Client: How does a binder grip a cysteine-rich patch of loops where greasy side chains and exposed backbone sit beside charged lysines? My target is a 4Fe-4S ferredoxin-type domain-containing protein from unclassified Bacteroidota.

Target sequence: MKLNFFNYNNTKTDFISLNTKNCKACWKCISNCPEKIITKIVFFNHRHISLKDPNKCIGCFTCIKVCKFETIIKII

Starting nanobody: QVQLVESGGGLVQVGGSLRLSCVVSGSSFRYALIGWYRQAPGKRREMVADINFRGETDYAGSVKGRFTISRDNAKKTSYLQMNNVKPEDTGVYYCRLLFRGDYWGQGTQVTVSS

Consultant: It has to cover the nonpolar surface while giving polar groups partners in place of water. All structures and binding effects here are computed, not measured. Numbering runs sequentially along each chain rather than by an antibody scheme. Each trial edits the nanobody and is compared with the parent sequence, the best so far, which only an improvement replaces.

Client: Start with Tyr31 to Thr plus Arg100 to Lys. Tyr31, in CDR1, rests on target Pro34 and Ile58. Arg100, in CDR3, lies against target Phe15 and hydrogen-bonds to the backbone of Ile58 and Gly59. Stronger or weaker binding?

Consultant: Weaker, by prediction, with no reliable pose. Threonine may be too short to replace the ring, but this trial cannot separate the edits.

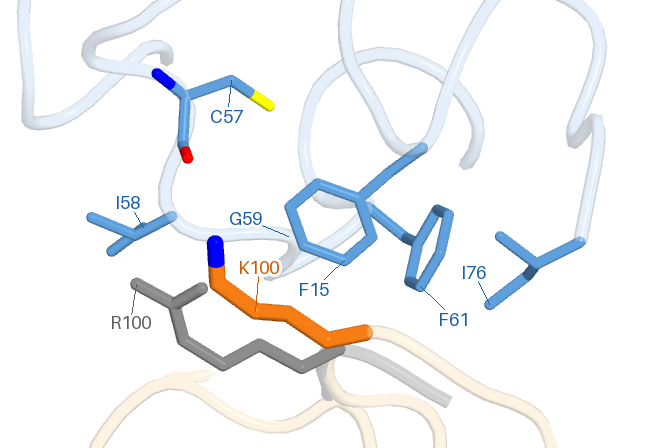
Arg100 to Lys overlaid on the parent pose near target Phe15, Ile58 and Gly59, with the old side chain gray, the new orange and target residues blue. In every panel, a dashed line is a polar contact in that particular model; the text goes by what most predictions agree on, which may be fewer bonds.

Client: Leu98, in CDR3, touches target Phe61 and Lys74. Would Leu98 to Val destabilise the complex?

Consultant: Yes, severely, in the model, and no dependable pose emerges. In this parent, the shorter valine may fail to reach those partners.

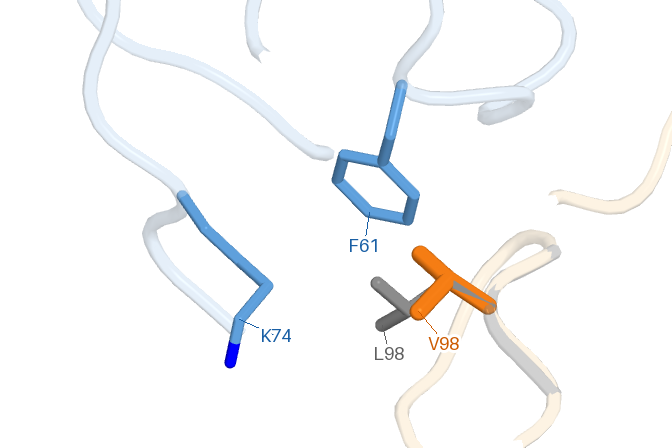
Leu98 to Val overlaid on the parent pose beside target Phe61 and Lys74.

Client: Would Leu98 to Asn with Arg100 to Pro, at those same contact points, disrupt binding?

Consultant: Yes, predicted binding is badly disrupted, and the pose is uncertain. Asparagine puts a polar amide beside an aromatic ring, while proline removes a backbone hydrogen-bond donor. Either could hurt.

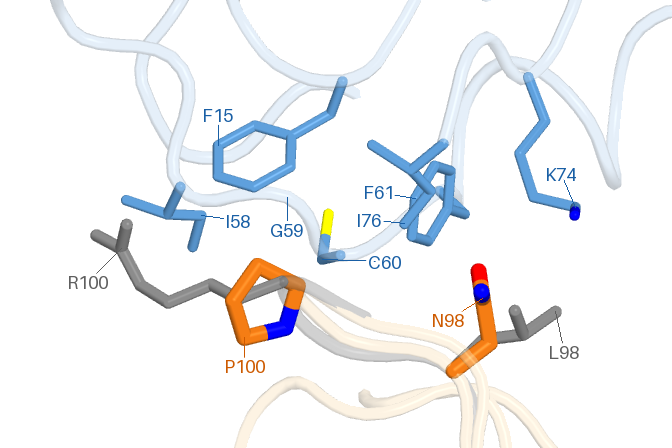
Leu98 to Asn and Arg100 to Pro overlaid on the parent pose near target Phe15, Gly59 and Phe61.

Client: Asp50, in CDR2, forms a salt bridge with target Lys65, and Asp102, in CDR3, with target Lys74. After Asp50 to Gly and Asp102 to Glu, does the binder attach better?

Consultant: No, it is expected to attach far less well, with no trustworthy pose. One acid vanishes and the other lengthens, so either charge pairing might suffer.

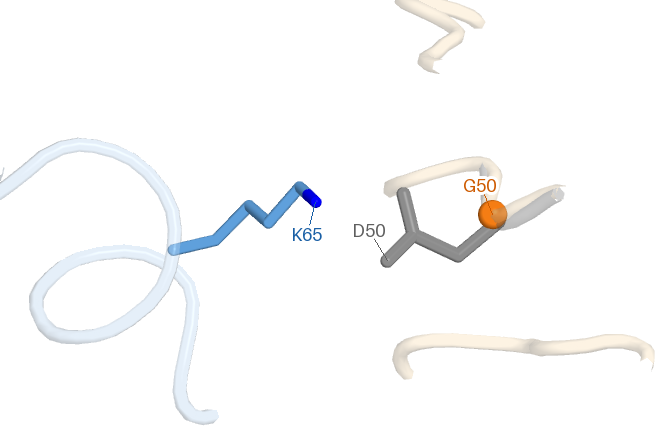
Asp50 to Gly overlaid on the parent pose beside target Lys65.

Client: Phe99, in CDR3, covers target Ile58, Gly59 and Cys60. Does Phe99 to Tyr weaken or strengthen binding?

Consultant: It weakens predicted binding and leaves the pose unresolved. The added hydroxyl may lack room or a partner against that loop.

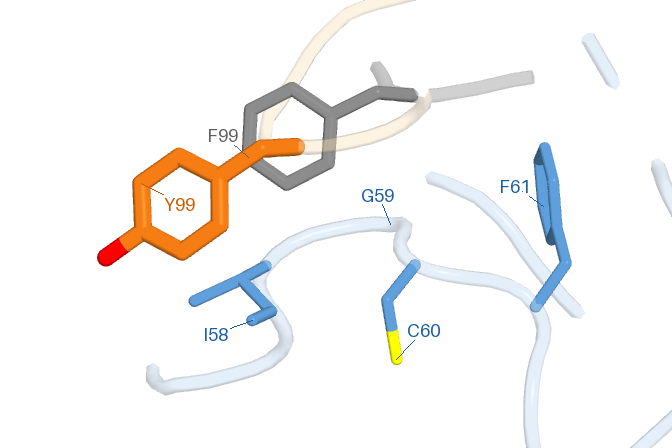
Phe99 to Tyr beside target Ile58, Gly59 and Cys60.

Client: Arg100 meets target Phe15 and the loop backbone. Which way does affinity move with Arg100 to Lys alone?

Consultant: Computed affinity stays about level, so arginine remains. Lysine loses the hydrogen bond to target Ile58 but packs against it and Phe15, keeping the main-chain bond to Gly59. That suggests the first trial's loss involved Tyr31 to Thr.

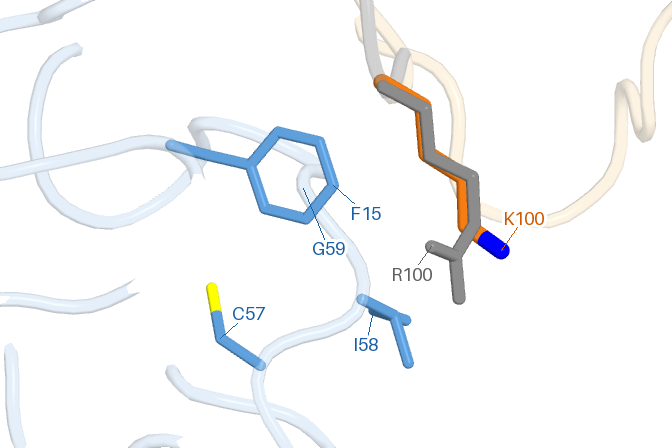
Arg100 to Lys beside target Phe15, Ile58 and Gly59.

Client: Take Arg96 to Ala with Arg100 to Leu. Arg96, in CDR3, sits near the like charge of target Lys74, and Arg100 holds the contacts just described. Stronger or weaker?

Consultant: Much weaker, as modelled, without a credible pose. Any relief of repulsion is apparently outweighed. Arg96 might support its own loop, or position 100 might need a long, polar-tipped side chain.

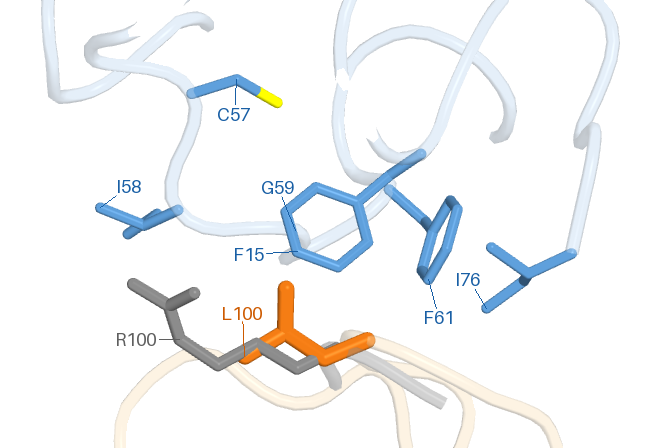
Arg100 to Leu overlaid on the parent pose near target Phe15, Ile58 and Gly59.

Client: Ser28, in CDR1, has no persistent target contact, while Phe99 covers the target's Ile58 loop. Would Ser28 to Thr with Phe99 to Tyr destabilise the complex?

Consultant: Yes, greatly, the prediction says, and no pose is convincing. The tyrosine already costs something alone; contacts don't explain the further drop.

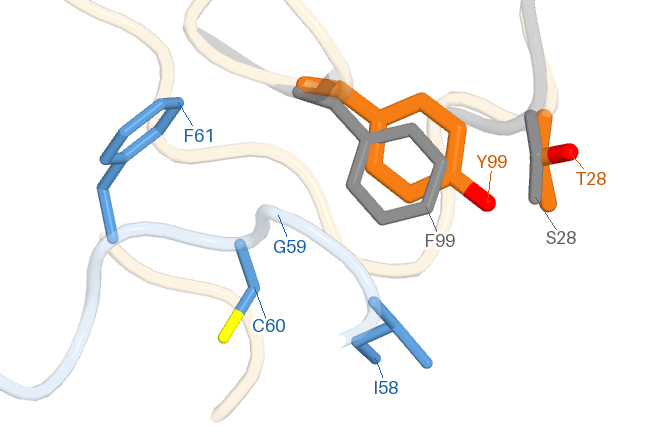
Phe99 to Tyr and Ser28 to Thr overlaid on the parent pose, with target Ile58, Gly59 and Cys60.

Client: In CDR2, Phe53 lies on target Pro34 and Thr62, and Thr57 makes no lasting contact. Would Phe53 to Tyr with Thr57 to Ser disrupt binding?

Consultant: No, predicted binding improves, and both edits enter the parent sequence. Tyr53 keeps the packing and hydrogen-bonds to the backbone of target Asn32, though binder Asp58 stops packing on target Lys65. The new bond plausibly helps, but neither edit is tested alone.

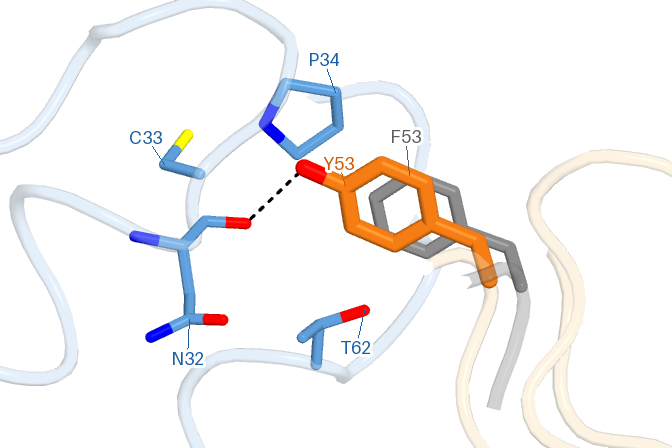
Phe53 to Tyr beside target Asn32, Pro34 and Thr62.

Client: Leu98 now rests on target Phe61. After Leu98 to Tyr, does the binder attach better?

Consultant: No, less well in the model. Tyrosine touches target Phe61 and Ile76, and some contacts form elsewhere, but binder Tyr31 leaves target Ile58, and binder Leu33 and Asp50 stop packing on target Lys65. The bulky ring probably unsettles the fit.

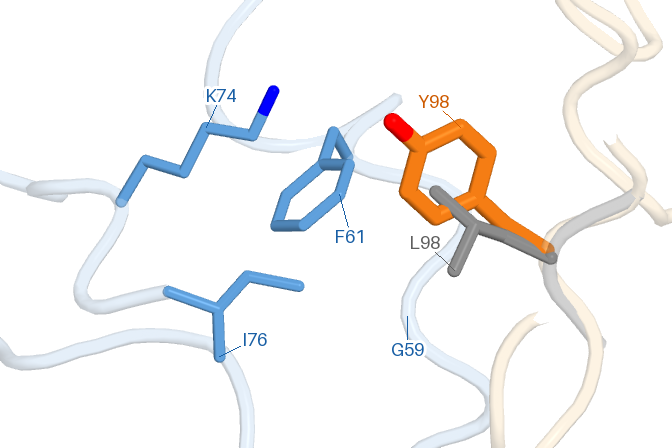
Leu98 to Tyr near target Phe61 and Ile76, with the old binder overlaid on the new pose.

Client: Leu33, in CDR1, leans on target Lys65, and Phe99 spans target Ile58 to Cys60. Do Leu33 to Thr and Phe99 to Leu weaken or strengthen binding?

Consultant: They sharply weaken predicted binding. Thr33 only grazes target Cys60 and Thr62, and Leu99 retains just Cys60. Both are smaller, so lost nonpolar coverage is a likely cause.

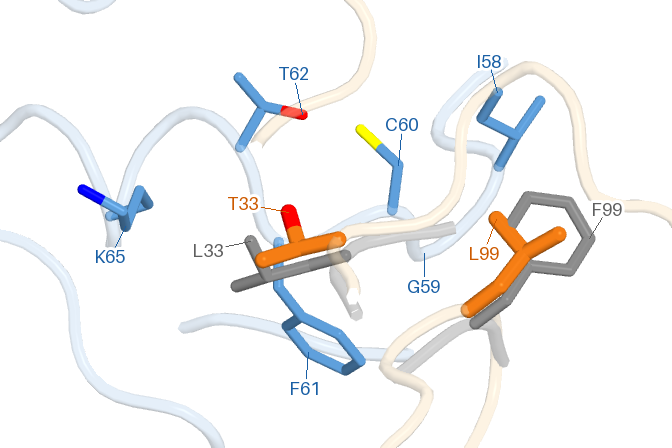
Phe99 to Leu and Leu33 to Thr near target Ile58, Cys60, Thr62 and Lys65.

Client: Leu33 contacts target Lys65, and Asn52, in CDR2, contacts target Thr62. Where does affinity go with Leu33 to Tyr plus Asn52 to Asp?

Consultant: Upward, by prediction, and both are carried forward. Tyr33 lies on target Lys65, and Asp52 touches both Thr62 and Lys65. Binder Glu56 gains a backbone hydrogen bond to that lysine, while binder Arg54 reaches target Asn32 but also nears the lysine's like charge. A broad ring and an extra acid may both suit a lysine's hydrocarbon stem and positive tip.

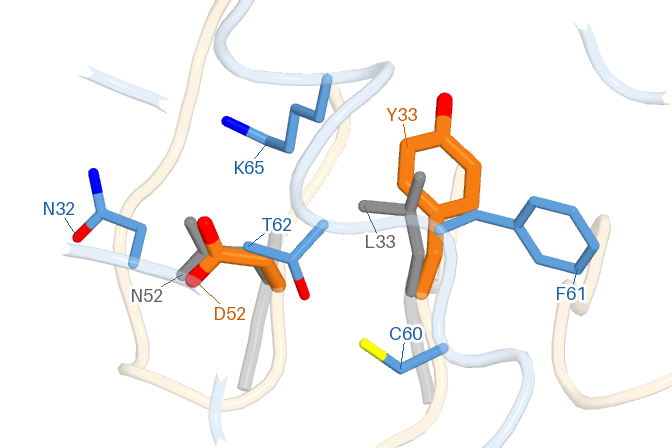
Asn52 to Asp and Leu33 to Tyr near target Thr62 and Lys65.

Client: Asp102 pairs with target Lys74. Is binding stronger or weaker with Asp102 to Arg?

Consultant: Far weaker, as computed. The salt bridge goes, arginine merely brushes target Ile76, and binder Asp50 and Asp52 lose some packing. Reversing the charge beside a lysine probably turns attraction into repulsion.

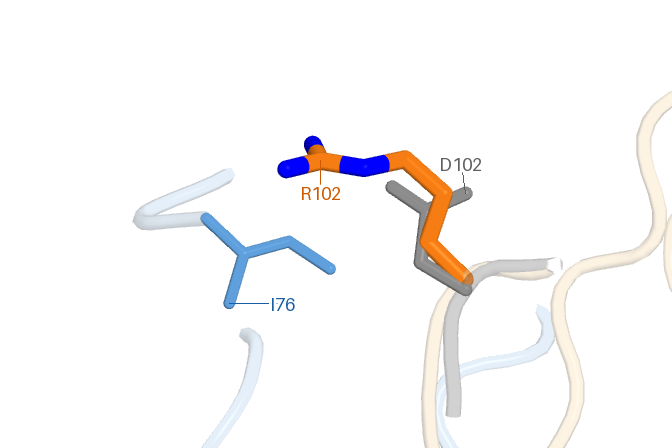
Asp102 to Arg near target Ile76, with the old binder overlaid on the new pose.

Client: Arg54, in CDR2, packs against and hydrogen-bonds to target Asn32, close to positive Lys65. Would Arg54 to Gly destabilise the complex?

Consultant: Yes, heavy destabilisation is predicted. Glycine holds no steady contact and may loosen the loop, apparently costing more than removing the repulsion saves.

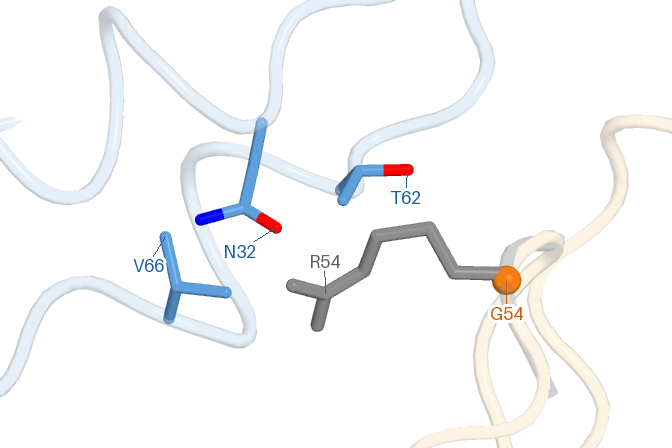
Arg54 to Gly near target Asn32, Thr62 and Val66.

Client: In this parent, Leu98 touches target Phe61 and Lys74. Would Leu98 to Val disrupt binding here?

Consultant: No, it enhances modelled binding and joins the parent sequence. The pose shifts, setting valine against target Phe15, Gly59, Phe61 and Ile76. Binder Tyr33 moves from target Lys65 to Cys60 and Phe61, and binder Asp52 hydrogen-bonds to target Thr62, though binder Tyr31 and Asp50 shed some packing. The same edit does badly in the starting design, so the intervening changes presumably support a pose that suits valine.

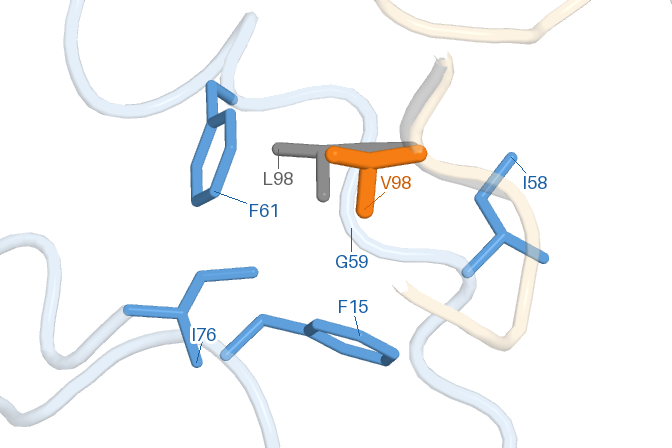
Leu98 to Val among target Phe15, Gly59, Phe61 and Ile76, with the old binder overlaid on the new pose.

Client: Asp58, in CDR2, forms a salt bridge with target Lys65. After Asp58 to Gly, does the binder attach better?

Consultant: No, about as before in the prediction, so aspartate stays. Glycine scarcely meets the lysine, and binder Tyr53 gains contact with target Cys60. Binder Asp50 and Asp52 may supply enough negative charge.

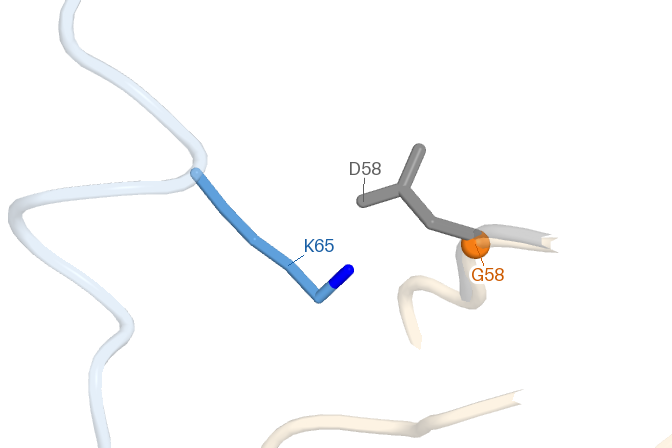
Asp58 to Gly beside target Lys65.

Client: Tyr53 bonds to the backbone of target Asn32 and covers Pro34 and Thr62. Does Tyr53 to Leu weaken or strengthen binding?

Consultant: It greatly weakens predicted binding, leaving no reliable pose. Leucine lacks both the flat ring and the hydroxyl, and probably fits this surface poorly.

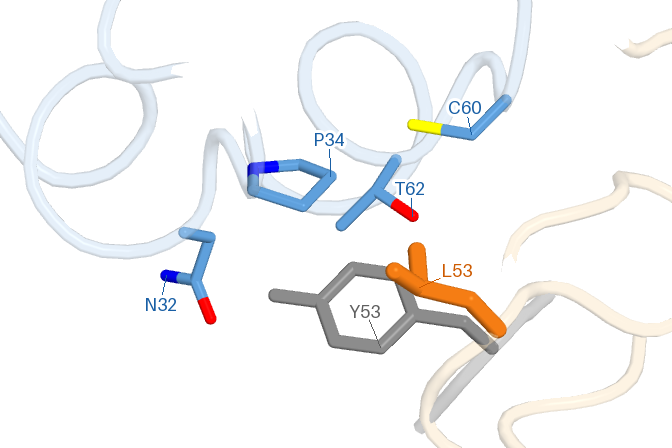
Tyr53 to Leu overlaid on the parent pose near target Asn32, Pro34 and Thr62.

Client: Asp50 now bridges target Lys65 and Lys74. Which way does affinity move with Asp50 to Gln?

Consultant: Steeply downward in the model, and the pose becomes uncertain. A neutral amide cannot form salt bridges, so charge between these lysines looks important.

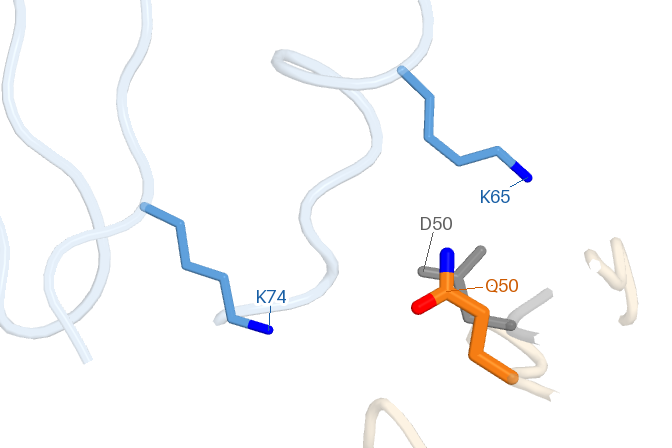
Asp50 to Gln overlaid on the parent pose near target Lys65 and Lys74.

Client: Tyr33 rests on target Cys60 and Phe61, while Asp52 hydrogen-bonds to target Thr62 and touches Lys65. With Tyr33 to Gln and Asp52 to Glu, stronger or weaker?

Consultant: Much weaker, by prediction, in a shifted pose. Gln33 bonds to the backbone of target Cys60 and Phe61 and touches Lys65, but Glu52 has no steady contact, and binder Val98 leaves target Phe15 and Gly59. The new contacts apparently cannot replace the old fit; either edit could be responsible.

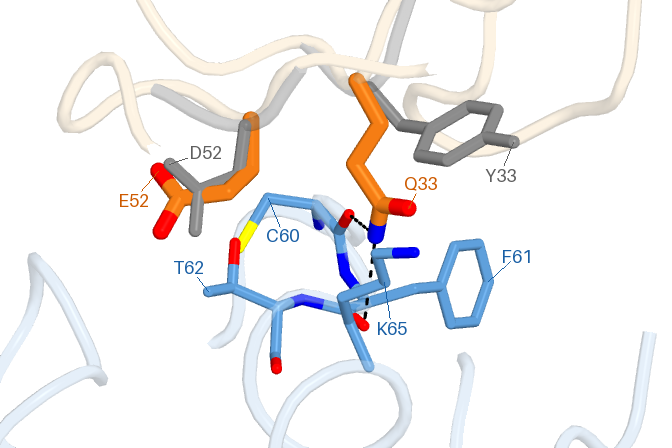
Tyr33 to Gln and Asp52 to Glu near target Cys60, Phe61, Thr62 and Lys65, with the old binder overlaid on the new pose.

Client: Which design is best overall?

Consultant: The one carrying Leu33 to Tyr, Asn52 to Asp, Phe53 to Tyr, Thr57 to Ser and Leu98 to Val. It is predicted to bind far better than the start, with a confidently modelled interface.

Final sequence: QVQLVESGGGLVQVGGSLRLSCVVSGSSFRYAYIGWYRQAPGKRREMVADIDYRGESDYAGSVKGRFTISRDNAKKTSYLQMNNVKPEDTGVYYCRLVFRGDYWGQGTQVTVSS

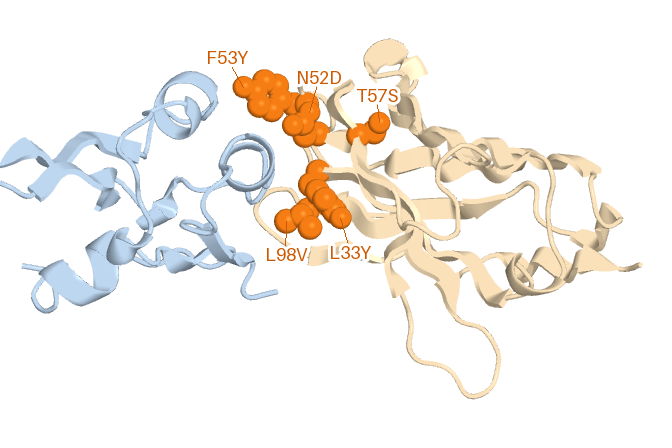
The final complex, target pale blue and binder pale orange, with side chains that differ from the start as orange spheres.

Client: What does this target want from a binder?

Consultant: The predictions favor aromatic cover: binder Tyr31 and Tyr53 on target Pro34, with Tyr53 also bonding to the Asn32 backbone, binder Tyr33 on target Cys60 and Phe61, and binder Phe99 on target Ile58. Compact Val98 suits the patch around target Phe15 and Phe61, but only alongside the other retained edits.

They also favor acids: binder Asp50 between target Lys65 and Lys74, and binder Asp52 at target Thr62, whereas binder Asp58 looks dispensable. Binder Arg54 is worth keeping, and binder position 100, which grips the target's loop backbone, accepts arginine or, in the starting design, lysine.

On the binder, they argue against neutralising position 50, making 102 positive, shrinking 53 or 54, and placing tyrosine at 98 or 99.